Substitutions in a minibinder against a phospholipid transport protein

The target is the phospholipid transport system transporter-binding protein of Nitrosomonas halophila.

Target sequence: MTDGLENSVSVADDQLIVDGPILFENVMRVMQAGVVRIGGRRLEVDFTHVTEVDSSAVSMLLEWLRTAQAKGCQLRLVNLPENLRSLIKLYDVVDLLPLDDRNPS

Starting binder: MDFDEAFEALMAAVGNKASAKEIVSAAENLLEAVKTSGDRTDRVMSKIFIEALVEDNADDDGREEMKEIVKEIKKIDKEKRKAQ

In silico complex, binder last:
């Protein structure tokens, strides 16, 4: 059963699917769910079903990046919502994050 | 204190609805880790989280102190950029 904001995390081999909102009130729980998954050779995080985000989601992405780098896990972030991409640009961290559907180099 | 420990401590204090003094103390520990780390990722993570906390708790007793912590992180970031 997912927590309060209909937030859920689904797992397949090398994939983490995030559903629902990522907001300050639930970001710590979503962040932890991703951290425990970061430990294999790679992980793809799919945001297709994310409904709403605020700036705290950017902090979550950076924590996942730090964890992946420490463990040697290749992190891919796919299908990011437009407003999350805008926040990433606002905070000038596009070059730090592995964004698949942008010009990466 | 390591950055990871300081960040987790701040998150735990917020999640447990600790007192304003405890939350400010955890944010100050995070600032100290940022000064030690020098990592741009650490600076941005800290700034974003504390700014979100300030906006979420407009009436909190520790609000002005956390605003000062954000200003200090911004100063460190500006200095590191100028130093190349």
């Amino acid at each position: 059963m997912t927590d309060g904001l209909e937030n859920s995390v689904s797992v397949a081999d090398d994939q983490l699917i995030v559903d629902g909102p990522i907001l300050f009130e639930n970001v710590m729980r979503v962040m932890q769910a991703g951290v425990v998954r970061i430990g294999g050779r790679r992980l793809e995080v799919d945001f297709t079903h994310v409904t709403e985000v605020d700036s705290s989601a950017v902090s979550m992405l950076l924590e996942w990046l730090r964890t992946a780098q420490a463990k040697g896990c290749q992190l891919r972030l796919v299908n990011l919502p437009e407003n999350l991409r805008s926040l990433i640009k606002l905070y000038d961290v596009v070059d730090l994050l592995p964004l698949d559907d942008r010009n990466p180099s | 204190m390591d950055f990871d420990e300081a960040f987790e401590a701040l998150m735990a204090a917020v999640g447990n609805k600790a007192s304003a003094k405890e939350i400010v103390s955890a944010a100050e520990n995070l600032l100290e880790a940022v000064k030690t780390s020098g990592d741009r990722t650490d600076r941005v993570m800290s700034k974003i989280f504390i700014e979100a906390l300030v906006e979420d708790n407009a009436d909190d007793d520790g609000r002005e102190e956390m605003k000062e912590i954000v200003k200090e992180i911004k100063k460190i970031d500006k200095e590191k950029r100028k130093a190349q």

All structures and binding outcomes here are computed predictions, not measurements.

1. D42W/D56I replaces binder Asp42, which forms a salt bridge with target Arg66, and Asp56, which grazes target Phe24. Under this variant, interaction is predicted to be disfavoured. Trp42 and Ile56 rest against those same partners, but the salt bridge is gone and binder Met45 loses Arg66. The added nonpolar contact may not repay these losses.

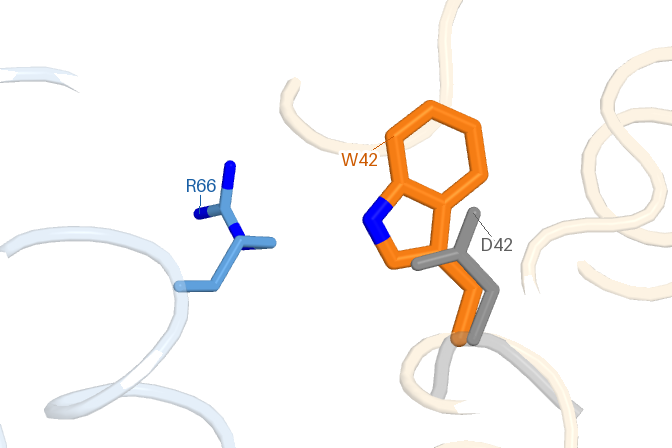
D42W beside target Arg66, with the old side chain gray, the new one orange and target residues blue. Only one of the repeated predictions is pictured each time, with dashes for its possible hydrogen bonds; a bond that most other predictions lack is treated as absent in the text.

2. G15W enlarges a glycine in the binder's first helix that just reaches target Met28. The mutation is predicted to leave affinity about unchanged, and is not kept. Trp15 lies against target Met28 and Arg29, while binder Asp56 comes near target Glu25. Repulsion between these acids may offset the extra contact.

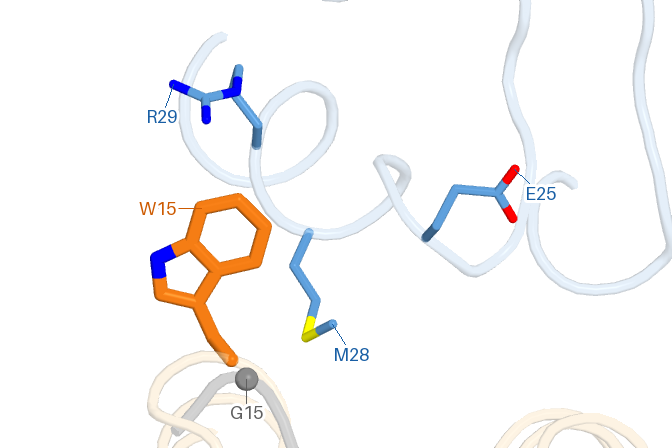
G15W with target Glu25, Met28 and Arg29.

3. G15A/A52S changes the same glycine along with Ala52, which touches target Phe24. Taken together, the substitutions appear in the model to favour binding, and the candidate becomes the best design so far. Ala15 settles against Met28, and Ser52 stays on Phe24. Alanine may fill a small gap and steady the helix, although neither substitution can be credited separately.

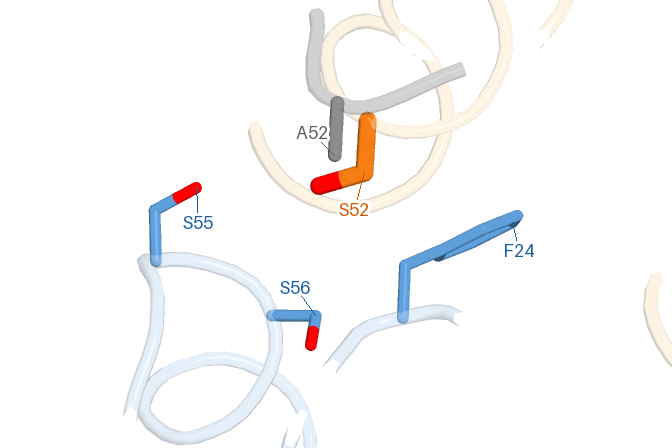
A52S with target Phe24, Ser55 and Ser56.

4. D4E/E51L alters binder Asp4, which pairs with target Arg66 but lies near the like charge of target Glu63, and Glu51, which brushes target Tyr91. Following these substitutions, the binder is expected to bind much less tightly. Glu4 only skims Arg66, and Leu51 finds no lasting partner. An exposed leucine could be costly, but the contacts do not clearly explain so large a drop.

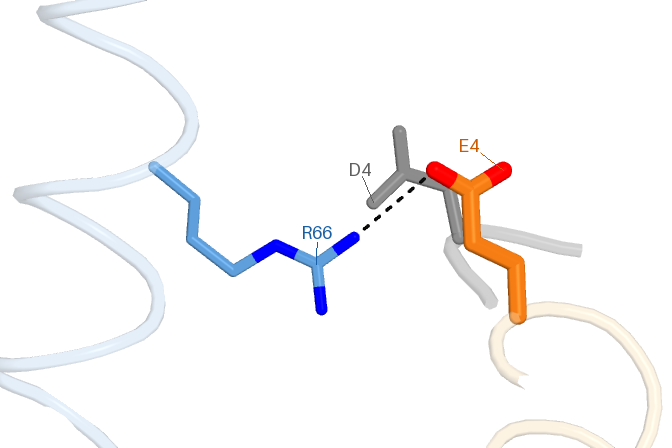
D4E beside target Arg66.

5. M11Y replaces a binder methionine lying across target Met28 and Met31. The modelled complex is much weaker than that of the best design so far. Tyr11 touches target Val27 and Met28 but leaves Met31, and a salt bridge appears between binder Arg81 and target Asp92. A rigid ring probably fits this patch less well than a flexible chain.

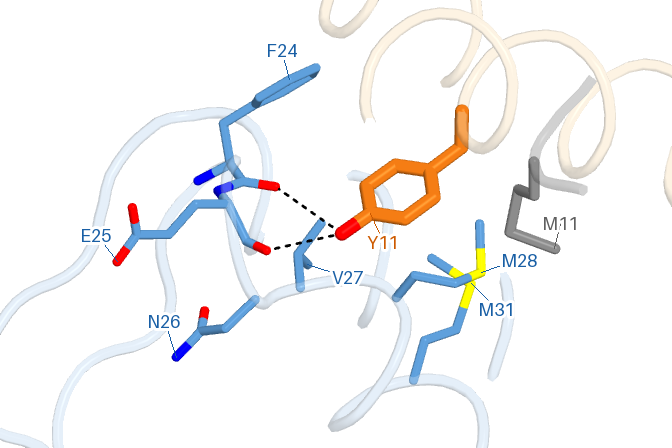
M11Y with target Phe24, Val27, Met28 and Met31.

6. F3E puts an acid in place of binder Phe3, which leans on target Arg66. Interaction under this variant is predicted to be disfavoured. Glu3 makes no stable target contact, and binder Thr41 also loses Arg66. An aromatic face apparently serves this arginine better than an opposite charge that fails to pair with it.

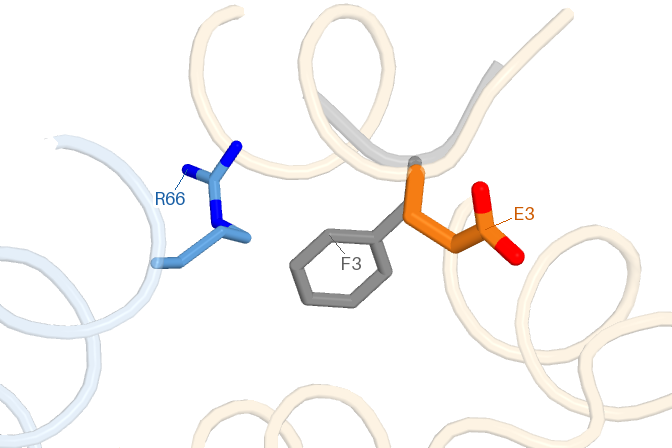
F3E beside target Arg66.

7. V14I/R40N changes binder Val14, which touches target Met28, and Arg40, which pairs with target Asp95 and rests on Leu96. The mutations are predicted to compromise affinity. Ile14 reaches Phe24 as well, and binder Phe49 and Ser52 gain contacts with target Ser59 and Ser56, respectively. Asn40, however, only grazes Leu96, and the lost salt bridge plausibly outweighs the gains.

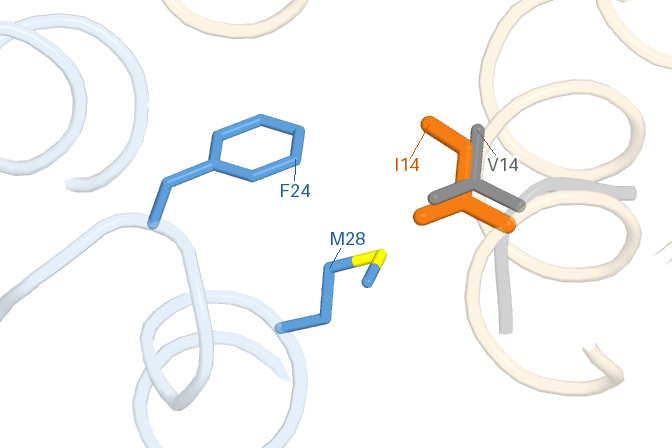
V14I with target Phe24 and Met28.

8. R40W changes only the binder arginine that engages target Asp95 and Leu96. Taken on its own, it appears in the model to disfavour binding strongly. The candidate cannot be placed reliably on the target, so its contacts are unknown. Tryptophan lacks the charge to pair with Asp95, which suggests that Arg40 helps anchor the binder.

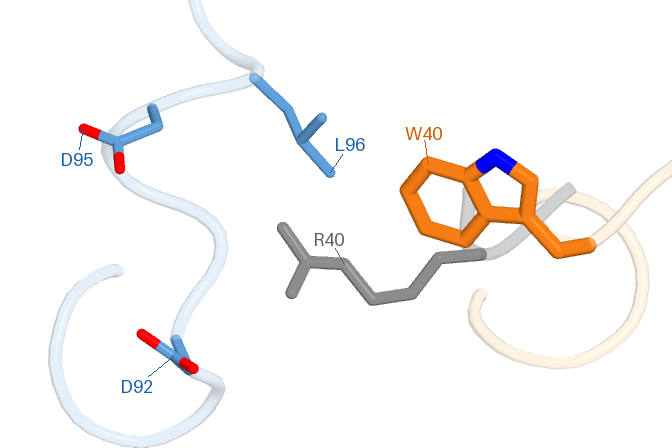
R40W with target Asp92, Asp95 and Leu96.

9. A15F/F49M replaces binder Ala15, against target Met28, and Phe49, against both Phe24 and Met28. Following this change, the binder is expected to bind less tightly. Phe15 keeps Met28, while Met49 touches Phe24 and Ser59 but loses Met28. Since a large ring was tolerated at position 15 earlier, removal of the Phe49 ring is the likelier cause.

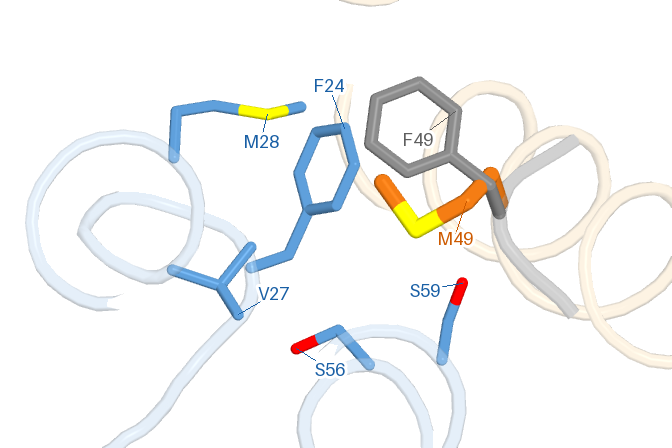
F49M with target Phe24, Met28 and Ser59.

10. D4F/L53Y replaces binder Asp4, the partner of target Arg66, and Leu53, which sits against target Phe24. The resulting complex is predicted to be far weaker than that of the best design so far. Phe4 has no consistent target contact, while Tyr53 stays on Phe24. An exposed ring or a crowded one could be responsible, but the contacts do not settle the question.

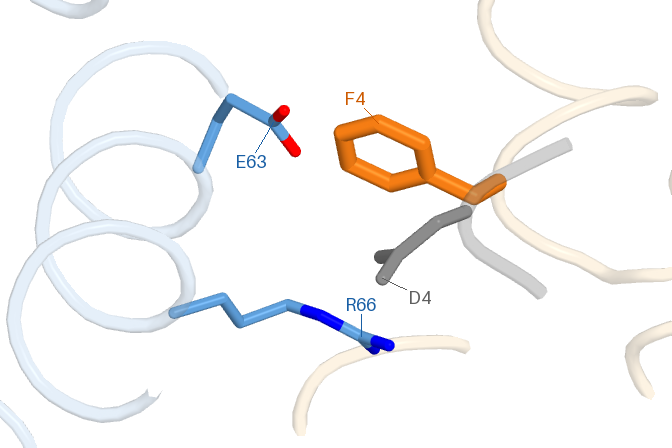
D4F with target Glu63 and Arg66.

11. T41V/V44A acts on the binder's third helix, where Thr41 touches target Leu62 and Arg66, and Val44 touches Leu62 and Val93. Under this variant, interaction is predicted to be favoured, and both substitutions are carried forward. Val41 lies against Leu62 and Leu96, while Ala44 only brushes its neighbours. Binder Ile48 loses target Ser55, but Ser52 gains a hydrogen bond to the backbone of target Ser56. Trading a hydroxyl for a methyl suits the leucine patch, and the smaller residue at 44 may let the helix reseat.

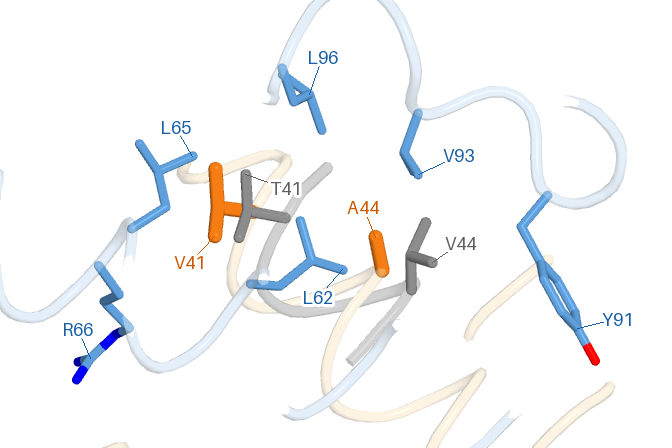
T41V/V44A with target Leu62, Leu65, Arg66, Tyr91, Val93 and Leu96.

12. F3W/A44S changes binder Phe3, against target Arg66, and Ala44, in light contact with target Leu62 and Val93. The mutations are predicted to lower affinity. Trp3 keeps Arg66 and Ser44 skims Leu62, Val93 and Leu96, but binder Met45 loses a backbone hydrogen bond to target Ser59. A hydroxyl may be poorly suited to these nonpolar surroundings, though the tryptophan could also contribute.

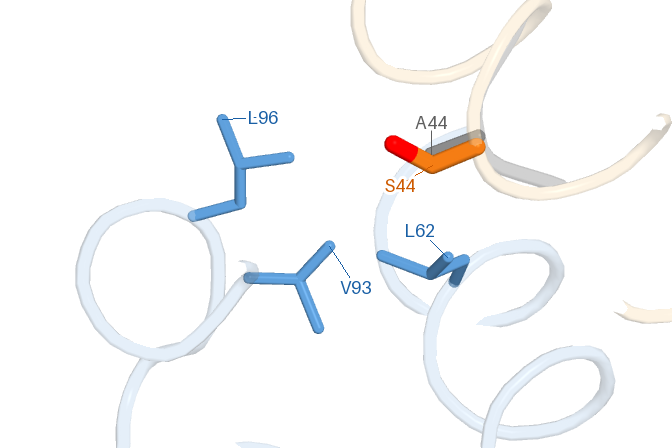
A44S with target Leu62, Val93 and Leu96.

13. E51D/L53M alters binder Glu51, at the edge of target Tyr91, and Leu53, against target Phe24. Together they appear roughly neutral for predicted binding, and are not kept. Both new residues retain those partners. Binder Ser52 now rests against target Ser55, giving up Phe24 and its hydrogen bonds to Ser55 and Ser56, so those contacts may be individually dispensable.

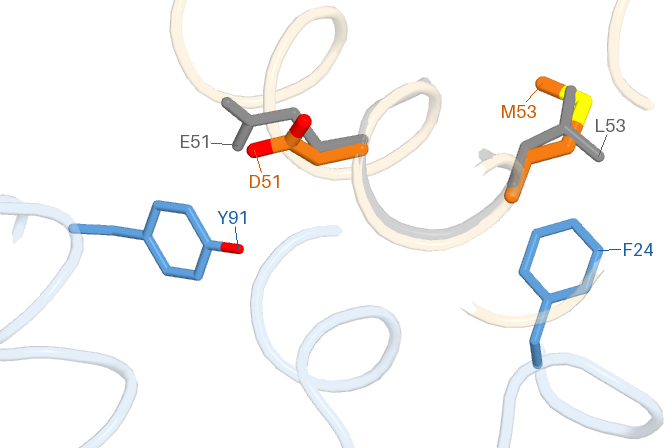
E51D/L53M with target Phe24 and Tyr91.

14. D4A removes the binder acid that pairs with target Arg66. Following D4A, the binder is expected to bind about as tightly as the best design so far, which keeps Asp4. Ala4 makes only slight contact with Arg66. This salt bridge seems to contribute little, so its loss alone is unlikely to explain the earlier results with Glu4 and Phe4.

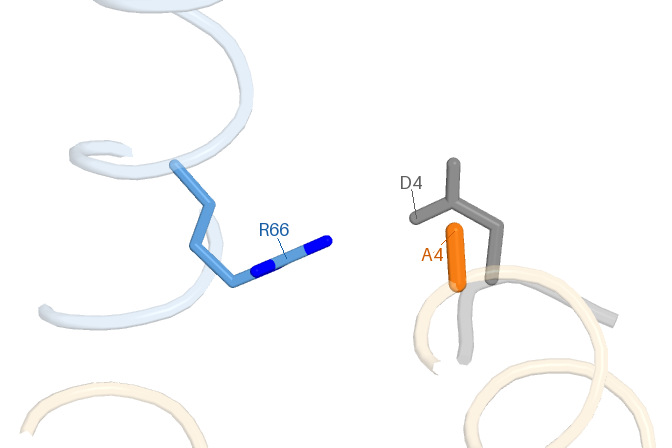
D4A beside target Arg66.

15. R40Y/F49L replaces binder Phe49, against target Phe24 and Met28, and Arg40, which engages target Asp95, Leu96 and the backbone of Asp92. The modelled complex is far weaker than that of the best design so far. Tyr40 keeps Leu96 and hydrogen-bonds to target Gln69, while Leu49 keeps only Phe24. The binder shifts: its Glu51 meets Tyr91, but Met11 leaves Met31, Val14 leaves Met28 and Val41 leaves Leu96. Two anchoring side chains have probably been lost at once.

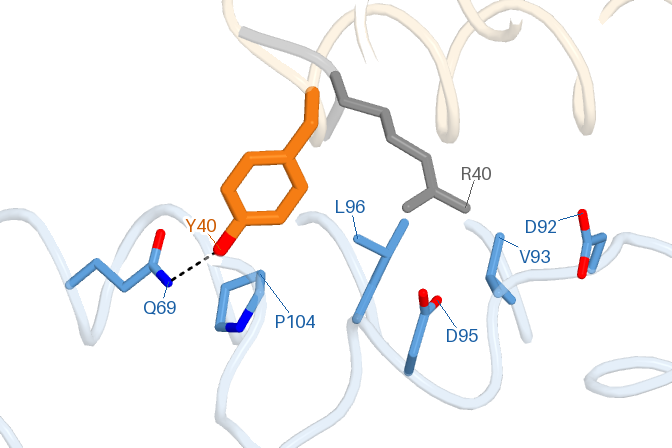
R40Y with target Gln69, Asp92, Asp95 and Leu96.

16. M45L changes a binder methionine that touches target Ser59, Leu62, Glu63 and Arg66, and whose backbone hydrogen-bonds to Ser59. Interaction under this variant is predicted to be favoured, making it the best design so far. Leu45 gives up Arg66 and the hydrogen bond but keeps its other contacts, while binder Phe7 reaches Glu63 and Val41 reaches target Leu65. The more compact leucine probably lets its neighbours settle closer.

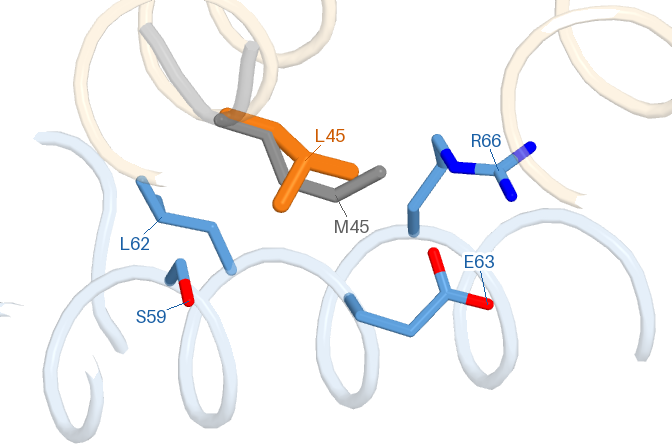
M45L with target Ser59, Leu62, Glu63 and Arg66.

17. A44W enlarges the binder alanine that lightly touches target Leu62, Val93 and Leu96. The mutation is predicted to compromise affinity severely. Trp44 presses against target Tyr91, Val93 and Leu96, and binder Val41 gains Arg66, but Ala15 loses Met28 across the interface. The ring may act as a wedge, adding local contact while spoiling the overall fit.

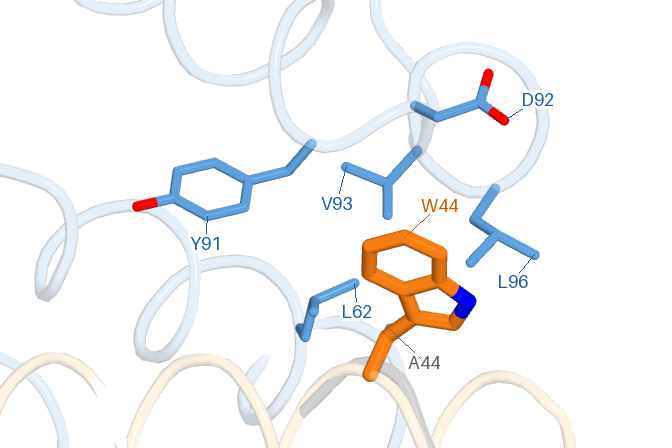
A44W with target Leu62, Tyr91, Val93 and Leu96.

18. E55N replaces a binder glutamate that has no persistent contact with the target. Taken on its own, it appears about neutral for predicted binding, and is not kept. Asn55 likewise finds no partner, which probably explains the outcome. A salt bridge between binder Asp42 and target Arg66 reappears without evident benefit.

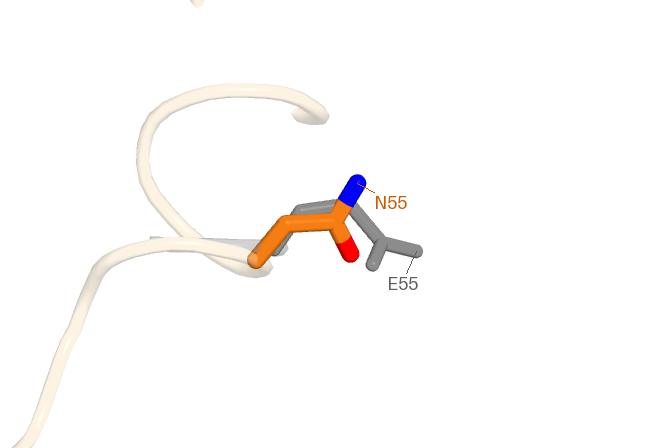
E55N, with no target residue near enough to be drawn.

The best design overall is candidate 16, which carries G15A/T41V/V44A/M45L/A52S. It has a confidently modelled interface and is predicted to bind far better than the starting design.

Final binder: MDFDEAFEALMAAVANKASAKEIVSAAENLLEAVKTSGDRVDRALSKIFIESLVEDNADDDGREEMKEIVKEIKKIDKEKRKAQ

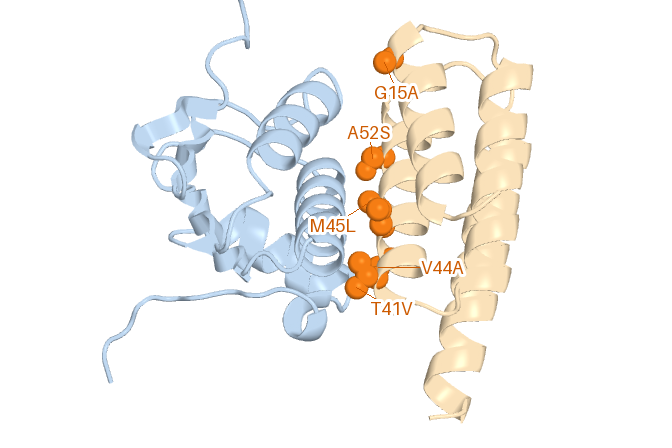
The final complex, with the target pale blue, the binder pale orange and the side chains that differ from the start as orange spheres.

Against this target, the predictions favour compact nonpolar side chains along the binder's third helix. Val41, Ala44 and Leu45 suit the surface formed by target Leu62, Leu65, Val93 and Leu96, with Ile48 alongside on Val58 and Tyr91. The patch of target Phe24, Met28 and Met31 is best served by a flexible Met11 and an aromatic Phe49, supported by Val14 and Leu53. Small residues do well at binder positions 15 and 52, where serine can hydrogen-bond to target Ser55 and Ser56.

At the edges, the predictions favour Arg40 paired with target Asp95, and Phe3 against target Arg66. The Asp4 salt bridge appears optional, and position 55 tolerates a polar replacement. They argue against giving up Arg40, placing an acid at position 3, or forcing a large ring into position 11 or 44. More tentatively, since these changes came in pairs, they also discourage a hydroxyl at 44 and the loss of the ring at 49.